# Shaping a minibinder for a phage tail assembly protein

The surface this binder covers is made of short helices and the loops between them, with nonpolar side chains set among lysines and acidic residues. It belongs to a phage tail assembly protein from Hyphomicrobiales.

The target sequence: MSDDEDKKQPDMRAEAKITLDFPIEVEGQKYSSLTMRRPKTKDSKKAAKFKGHDADRGVLLLADLCGVAPNVIDELDEYDAKKLGDQLDAFRGGQSS

The starting design, a minibinder of 69 residues: PRPPEIRRSRNIAEYILRAARENGLDPPGYMSEDEIVEYALDMLGPDSSVSPAEARRLYRRVKRELDAQ

Backbone model:
């Protein structure tokens, strides 16, 4: 049933806009959406230079892909942060288990 | 350098230093000043108006401020 498999397709776009349900303001700058570019392996390796906790490496990666300071990611509502994680998974080919 | 890029450079350095402290790592033993500056410049990208010298000055200012807390 090939017509019913579209929800498993990787997101093929070069970037994706994520609308924030809970907009934030960081150092006078308002954010109501973020635009995430497709990751490459080098992006994950760059974030791995931080030798601390995996959660902080995750923040550094998302900040890089969205072109924002890490504090912006750190200030997101967790609902919106999950949307970023889901978008990253969509670029990578779906619902990793 | 442009003010938004100055803020981003500062925030990158601050995030790394605070995250290391919260993880129980002894700065600067987890990343050197040179490594943090290089990391910030890499994240800002090649078109950034923030020079290596400016990134280092911003890092040192942030570190001084955090050490005073």
């Amino acid at each position: 049933m090939s017509d019913d498999e579209d929800k498993k397709q990787p997101d093929m776009r070069a970037e994706a806009k994520i609308t924030l349900d809970f907009p934030i303001e960081v150092e006078g700058q308002k954010y109501s959406s973020l635009t995430m570019r497709r990751p490459k392996t080098k992006d994950s390796k760059k974030a791995a230079k931080f030798k601390g906790h995996d959660a902080d490496r995750g923040v550094l990666l998302l900040a890089d892909l969205c072109g924002v300071a890490p504090n912006v990611i750190d200030e997101l509502d967790e609902y919106d942060a999950k949307k970023l994680g889901d978008q990253l998974d969509a670029f990578r080919g779906g619902q990793s288990s | 350098p442009r003010p938004p890029e100055i803020r981003r450079s500062r925030n990158i350095a601050e995030y790394i230093l605070r995250a290391a402290r919260e993880n129980g790592l002894d700065p600067p033993g987890y990343m050197s000043e040179d490594e943090i500056v290089e990391y910030a410049l890499d994240m800002l990208g090649p078109d950034s108006s923030v020079s290596p010298a400016e990134a280092r000055r911003l890092y040192r200012r942030v570190k001084r401020e955090l050490d005073a807390q």

The structures and binding effects described here are a prediction model's estimates, presumably sensible but never measured. In each round, a script mutates the parent sequence, meaning the best design so far, and the result is compared with that parent. Mutations carry forward only when the calculation favors the new design. At the outset, the model cannot place the binder on the target with confidence.

## The rim of the site and the binder's framework

What do R8H, N11L and Y30G do to the starting design? Predicted binding is improved, and all three enter the parent sequence. The binder now takes a defined position. Its H8 lies against target V68 and A69 and hydrogen bonds to their backbone, while its L11 meets target E27, A69 and N71. Binder G30 makes no lasting contact. The new helix 1 contacts are a plausible cause, but removing the loop tyrosine could also matter.

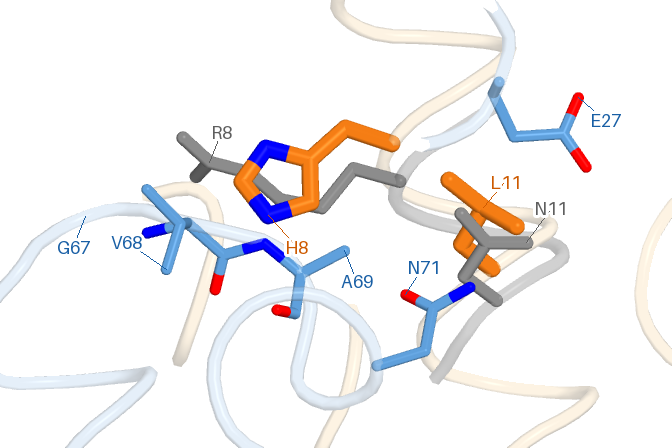
R8H and N11L near target E27, V68, A69 and N71, with old side chains gray, new ones orange and target residues blue. The close-ups each come from a single predicted structure, whose polar contacts are dashed; a bond that most other predictions lack is treated as absent in the text.

How does the design respond to N23A, P28N, Y39F and D67E? It becomes a better predicted binder, and all four are kept. Binder position 23 trades contact with target G52 and a hydrogen bond to D56 for contact with H53. Binder F39 rests on target K46, A47 and L60 just as the tyrosine does, and binder E35 gains contact with target K49. The other two mutations lie off the interface, and none can be credited alone.

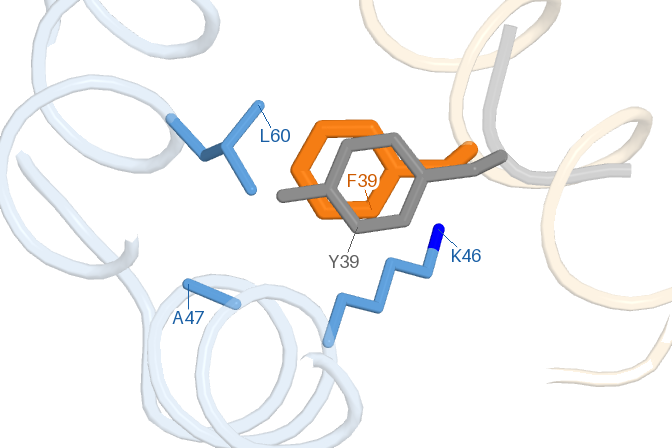
Y39F beside target K46, A47 and L60.

What follows from R7Q, L11F, L25A and G30N? The set is strongly disfavored by the calculation, and the binder no longer has a reliable placement. In the parent, R7 and L11 both lean on target E27, and L25 lies against target K51. Disturbing helix 1 and the loop together may remove too much support, though the responsible mutation is unknown.

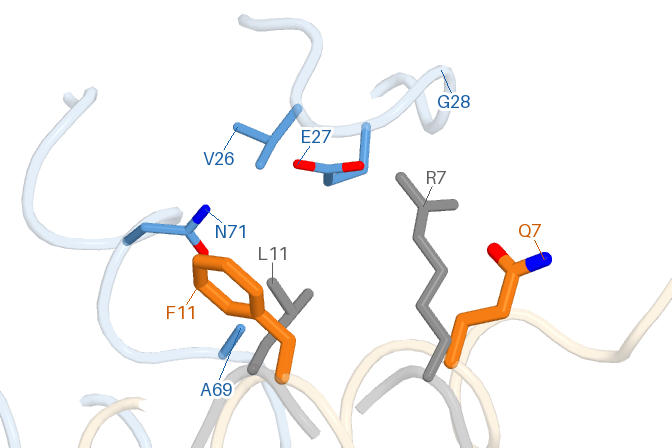
L11F and R7Q near target E27, A69 and N71.

Suppose the mutations are L11D, S32T and L44A: which way does the prediction move? The predicted effect is negative. Binder D11 still touches target A69, but brings a negative charge close to target E27. Repulsion is a tempting explanation, yet binder positions 32 and 44 could affect the fold without touching the target.

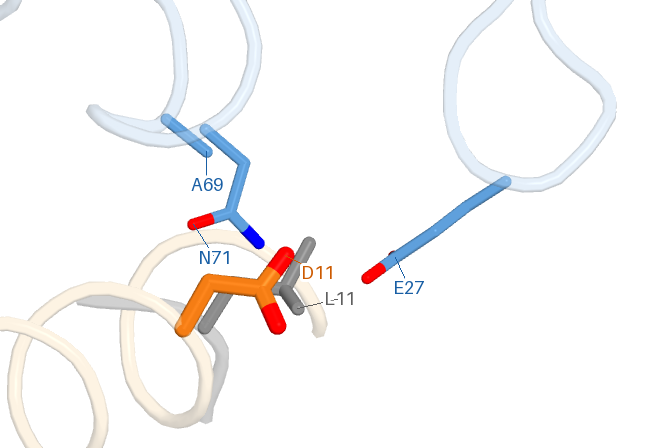
L11D with target E27, A69 and N71.

And if L11D comes with P3A and R61E? This combination is favored by the calculation and becomes the parent sequence. Binder D11 is again near target E27, now touching N71. Binder H8 recovers its contact with target V68 and its hydrogen bond to the A69 backbone, while binder E35 leaves target K49. Neither A3 nor E61 of the binder has a steady partner on the target. Since L11D appears in both a gain and a loss, its charge alone cannot explain either result.

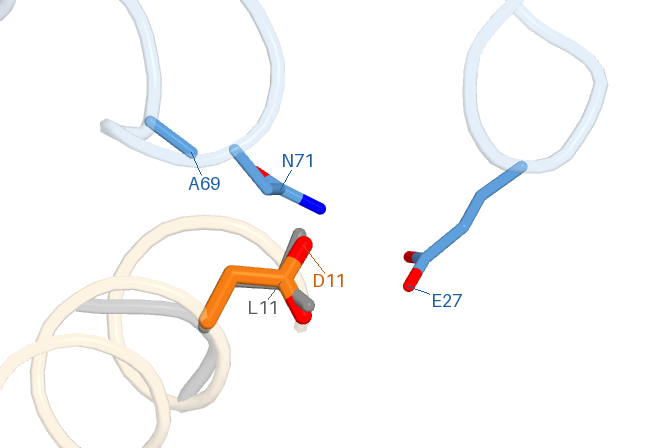
L11D beside target E27, A69 and N71.

What does V37I, a single added methylene group in helix 2, do? Predicted binding is greatly reduced. Neither side chain contacts the target steadily, but neighbors shift: binder M31 moves from target K49 to K51, binder E35 forms a salt bridge with K51, and binder F39 reaches K49. This suggests an indirect change in fit, although the contacts do not explain so large a loss.

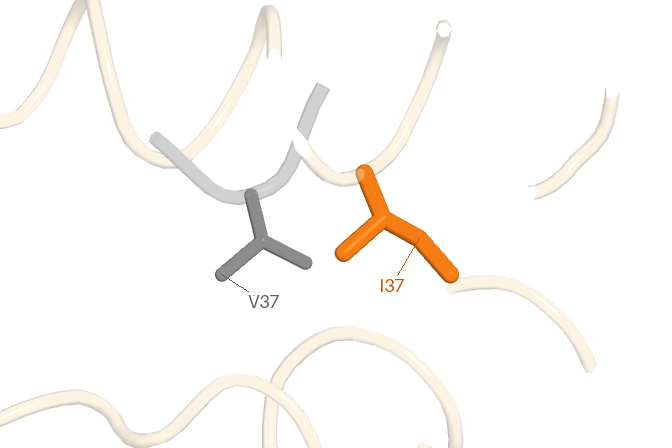
V37I, with no target residue close enough to be drawn.

How do A13F, E22S and E54D fare? They are predicted to be beneficial and are carried forward. Binder positions 13 and 54 stay off the target, and position 22 only grazes target H53 before and after. Binder E35 gains a salt bridge with target K49. Removing an acid from the vicinity of target D56 might also help, but the contacts offer no clear cause.

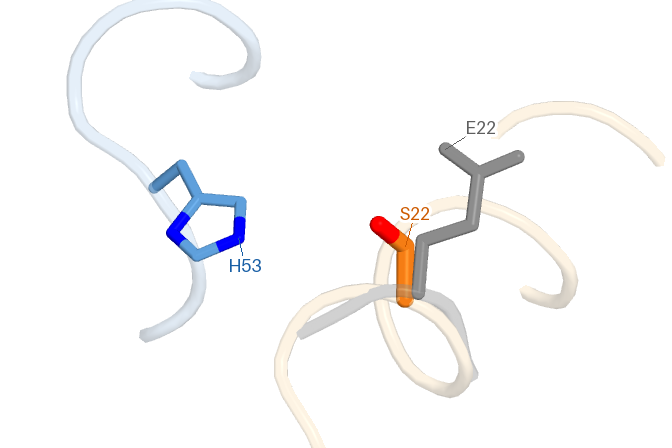
E22S near target H53.

## The nonpolar patch and its charged border

What happens with three aromatic side chains, I16F, M31W and D42Y? The result is a much poorer predicted binder. Binder F16 keeps the contacts with target F50 and L60, and binder W31 adds target K46 and a hydrogen bond to the K49 backbone. Binder Y42 gives up the aspartate's salt bridge with target K46, instead hydrogen bonding to target D43 and touching D64. The lost charge pair or the added bulk may outweigh these new contacts.

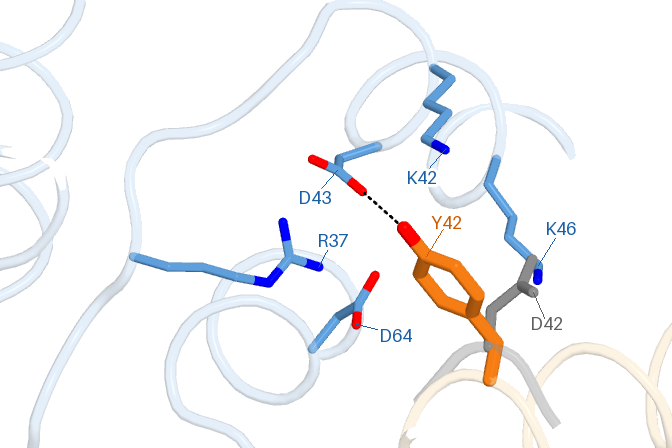
D42Y among target D43, K46 and D64.

Where do D11S, A19E and E35L lead? They are predicted to be strongly deleterious. Binder S11 hydrogen bonds to target E27, which looks helpful. However, the binder's small A19, tucked against target F50 and D56, becomes an acid close to both D56 and D74. Binder L35 touches target K49 but cannot form a salt bridge. Repulsion at position 19 is a reasonable suspect, though it is not tested alone.

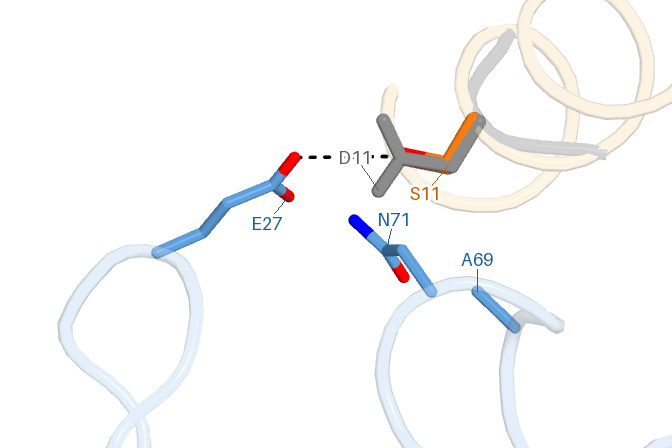
D11S near target E27, A69 and N71.

What is the effect of P4A, H8R, D11N and S22E together? Predicted binding is sharply reduced. Binder R8 only brushes target G67 and A69, without the histidine's backbone hydrogen bond. Binder E22 approaches the like charge of target D56, and binder M43 loses target A63. Binder N11 keeps target N71, and position 4 remains out of contact. A new salt bridge from binder R7 to target E27 evidently does not compensate.

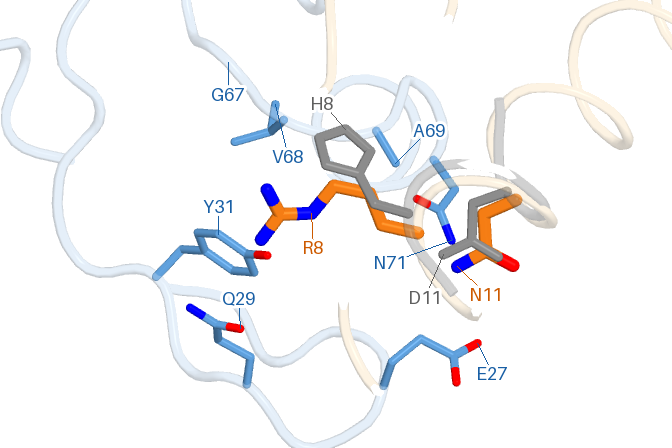
D11N and H8R near target E27, G67, A69 and N71.

What if H8R, D11N and S22E are combined with F39Y? The design is disfavored by the calculation. Here binder R8 lies along target G67, V68 and A69, still without the hydrogen bond. Binder N11 hydrogen bonds to target E27, binder E22 skims target H53, and binder Y39 keeps target K46 and L60 but loses A47. Because this round shares three mutations with the previous one, the pair cannot single out a cause.

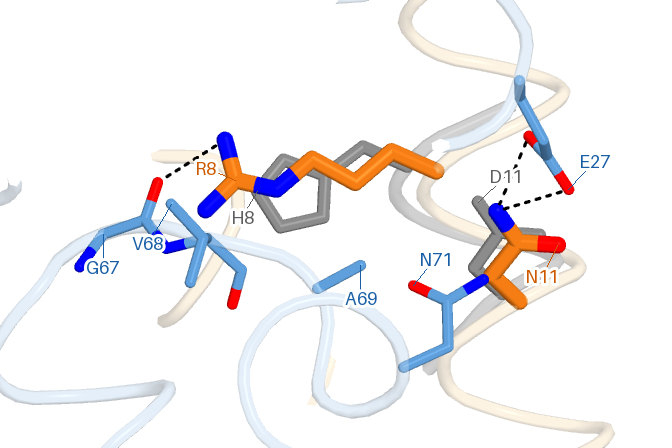
H8R and D11N with target E27, G67, V68, A69 and N71.

How does helix 1 take H8W, Y15W and I16H? The predicted effect is strongly negative. Binder W15 spreads onto target N71 and D74, hydrogen bonding to D74 in place of D56. Binder W8 loses the bond to the target's A69 backbone, and binder H16 keeps target F50 but loses L60. Contacts made by binder D11, D42 and M43 also drop away. Larger rings may displace the helix, and polar histidine probably suits the nonpolar patch less well than isoleucine.

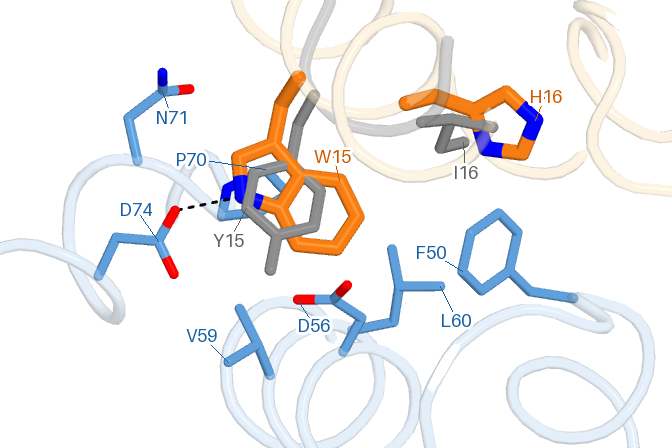
Y15W and I16H near target F50, D56, L60, P70 and D74.

What comes of R7Y, Y15Q and G29N? This is a far poorer predicted binder, for which the model finds no dependable arrangement. In the parent, Y15 covers target V59, L60 and P70 while hydrogen bonding to D56. The parent's R7 meets target E27, and its G29 bonds backbone to backbone with target K51. Glutamine cannot supply a ring's broad nonpolar face, which makes Y15Q a likely contributor.

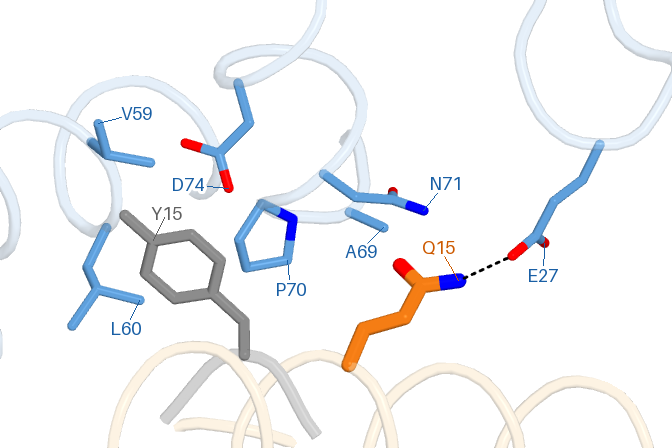
Y15Q with target V59, L60, P70 and D74.

## Helix 2 and the loop before it

What does V37I do in the present parent sequence? It is predicted to be roughly neutral and is not kept. Position 37 again stays off the target, and binder D42 loses some contact with target K46. The same mutation is strongly disfavored before A13F, E22S and E54D arrive, so its effect may depend on the surrounding sequence, or partly reflect variation in the prediction.

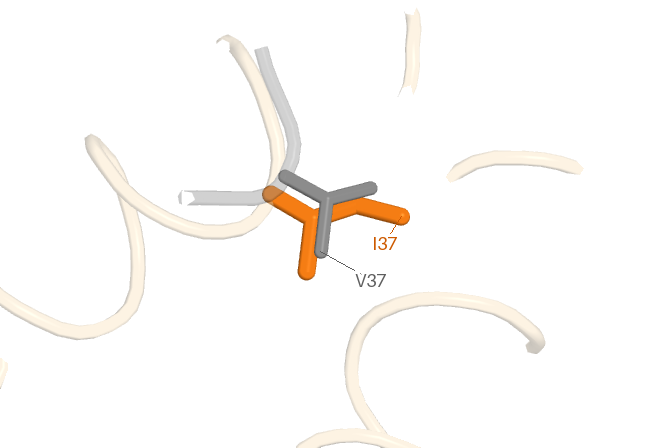
V37I in the binder, with no target residue near enough to show.

How do Y15W, M31V and D42G compare with the parent? They are heavily disfavored by the calculation. Binder W15 again switches its hydrogen bond from target D56 to D74. The shorter V31 loses target F50 and hardly reaches K49, while binder L25 loses target K51. Binder G42 offers target K46 a backbone hydrogen bond in place of a salt bridge. The wider reach of tryptophan apparently fails to offset these losses, and may itself be a poor fit.

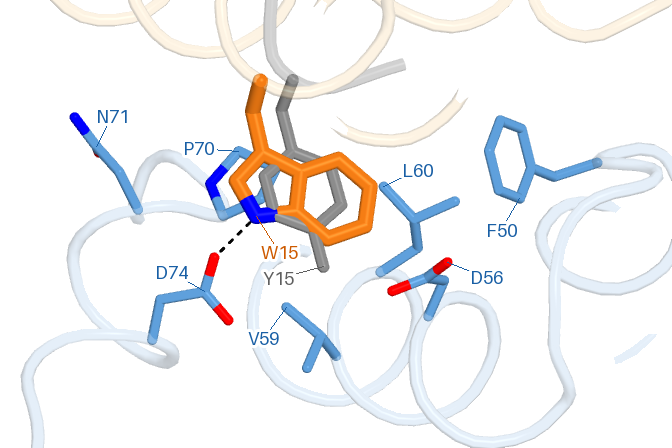
Y15W among target D56, V59, L60, P70 and D74.

What about H8R, L25I and G29N? Predicted binding is essentially unchanged, so the parent stays. Binder R8 holds on to target A69, and binder I25 still meets target K51. Binder N29 loses the backbone hydrogen bond to K51, but neighboring G30 takes it over. Binder A20 gains target F50, while binder E35 touches target K49 without a salt bridge. The loop seems able to adjust, and gains may balance losses.

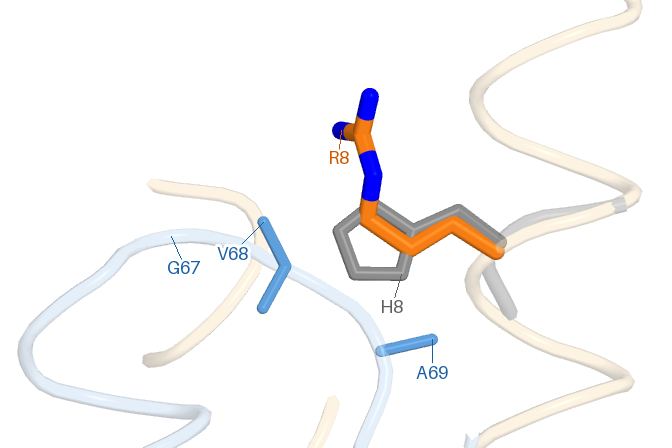
H8R beside target G67, V68 and A69.

Does I36L, which only moves a side chain's branch point, make a difference? It is predicted to be beneficial and joins the parent sequence. Position 36 has no steady target contact in either form, and binder E35 loses its salt bridge with target K49. The credit belongs to this one mutation, but the contacts do not explain it. Leucine's greater preference for helices, or a better fit within the binder, are possibilities.

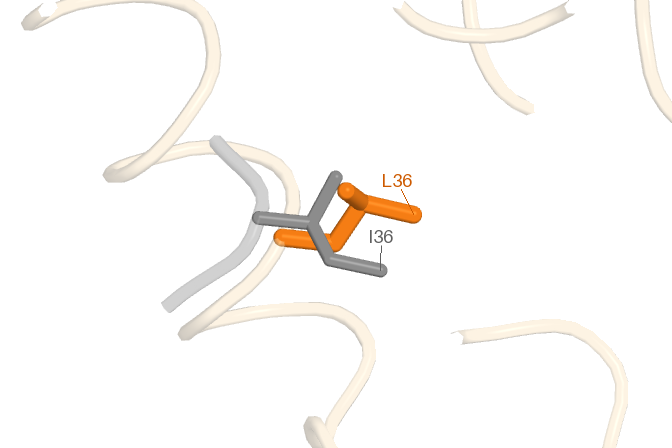
I36L, with no target residue close enough to appear.

## The target's loops and the helices beside them

What results from H8V, G29D and F39W? Predicted binding is greatly reduced. Binder V8 scarcely reaches target A69, and its side chain cannot hydrogen bond. With D29 in place, binder G30 again takes over the backbone bond to target K51. Binder W39 meets the same target K46 and L60 as phenylalanine, but binder D42 loses contact with K46 and binder M43 shifts from target P70 to V68. Both a weaker hold at position 8 and crowding along helix 2 could contribute.

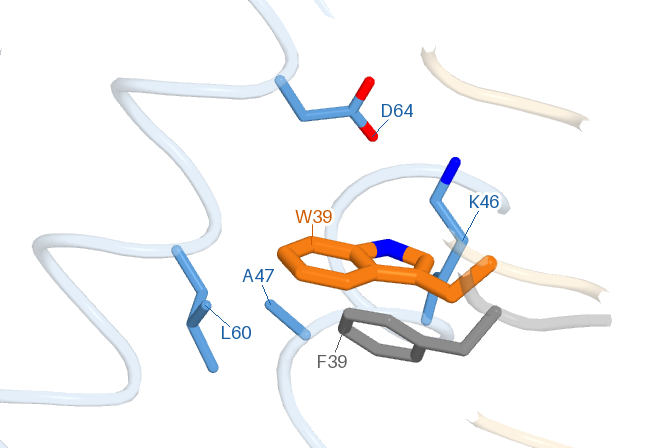
F39W near target K46, A47, L60 and D64.

What does H8S do on its own? It gives a poorer predicted binder, so the histidine stays. Serine loses target V68 and the hydrogen bond to the A69 backbone, leaving only a glancing contact. Elsewhere, binder I12 replaces D11 against target A69, binder M43 moves from target A63 to L60, and binder E35 regains its salt bridge with target K49. This isolated mutation suggests that histidine's reach and hydrogen bond are useful, although the neutral round containing H8R shows that the bond is not always required.

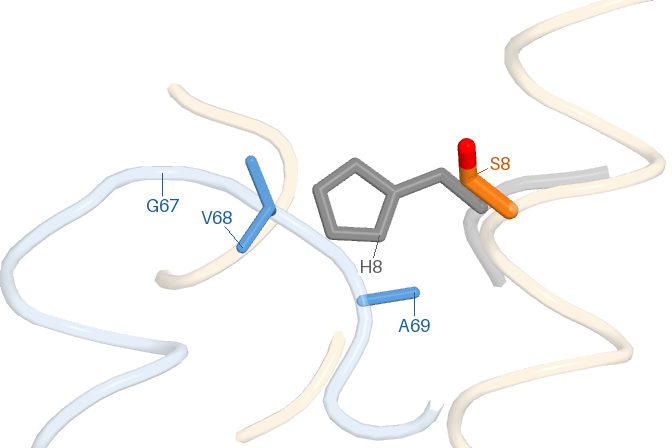
H8S near target G67, V68 and A69.

## The whole interface

The best design is the parent sequence produced by the I36L round. It is a far better predicted binder than the start, and its interface is modelled with confidence. It carries P3A, R8H, N11D, A13F, E22S, N23A, P28N, Y30G, I36L, Y39F, E54D, R61E and D67E.

Its sequence: PRAPEIRHSRDIFEYILRAARSAGLDPNGGMSEDELVEFALDMLGPDSSVSPADARRLYREVKRELEAQ

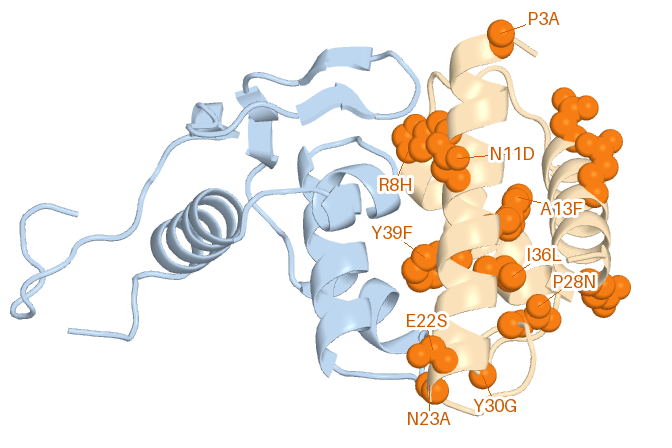
The whole final complex, with the target pale blue, the binder pale orange and side chains that differ from the start as orange spheres.

The predictions favor a binder that covers the target's nonpolar F50, V59, L60 and P70 without excess bulk. On helix 1, Y15 supplies a broad ring and a hydrogen bond to target D56, I12 and I16 add aliphatic contacts, and A19 and A23 stay small. Binder H8, the contact residue best supported by a single mutation, engages the target backbone at A69. Position 11 is less clear, since aspartate is tolerated there despite nearby target E27.

Beyond helix 1, the favored design uses nonpolar L25 and M31 along target K49 to K51, with a loop backbone hydrogen bond to K51. Helix 2 sets aromatic F39 against target K46 and L60, acidic D42 beside K46, and flexible M43 against target A63, D64 and P70. The salt bridge from binder E35 appears dispensable, while positions off the interface, such as 36 and 37, can still matter.

The calculation disfavors small side chains at binder position 8. It also disfavors designs that replace Y15 or I16, enlarge positions 31 or 39, shorten M31, remove the acid at 42, or put acids at 19 or 22 near target D56. Most of these mutations are tested only in groups, so treat them as predicted risks whose individual costs remain uncertain.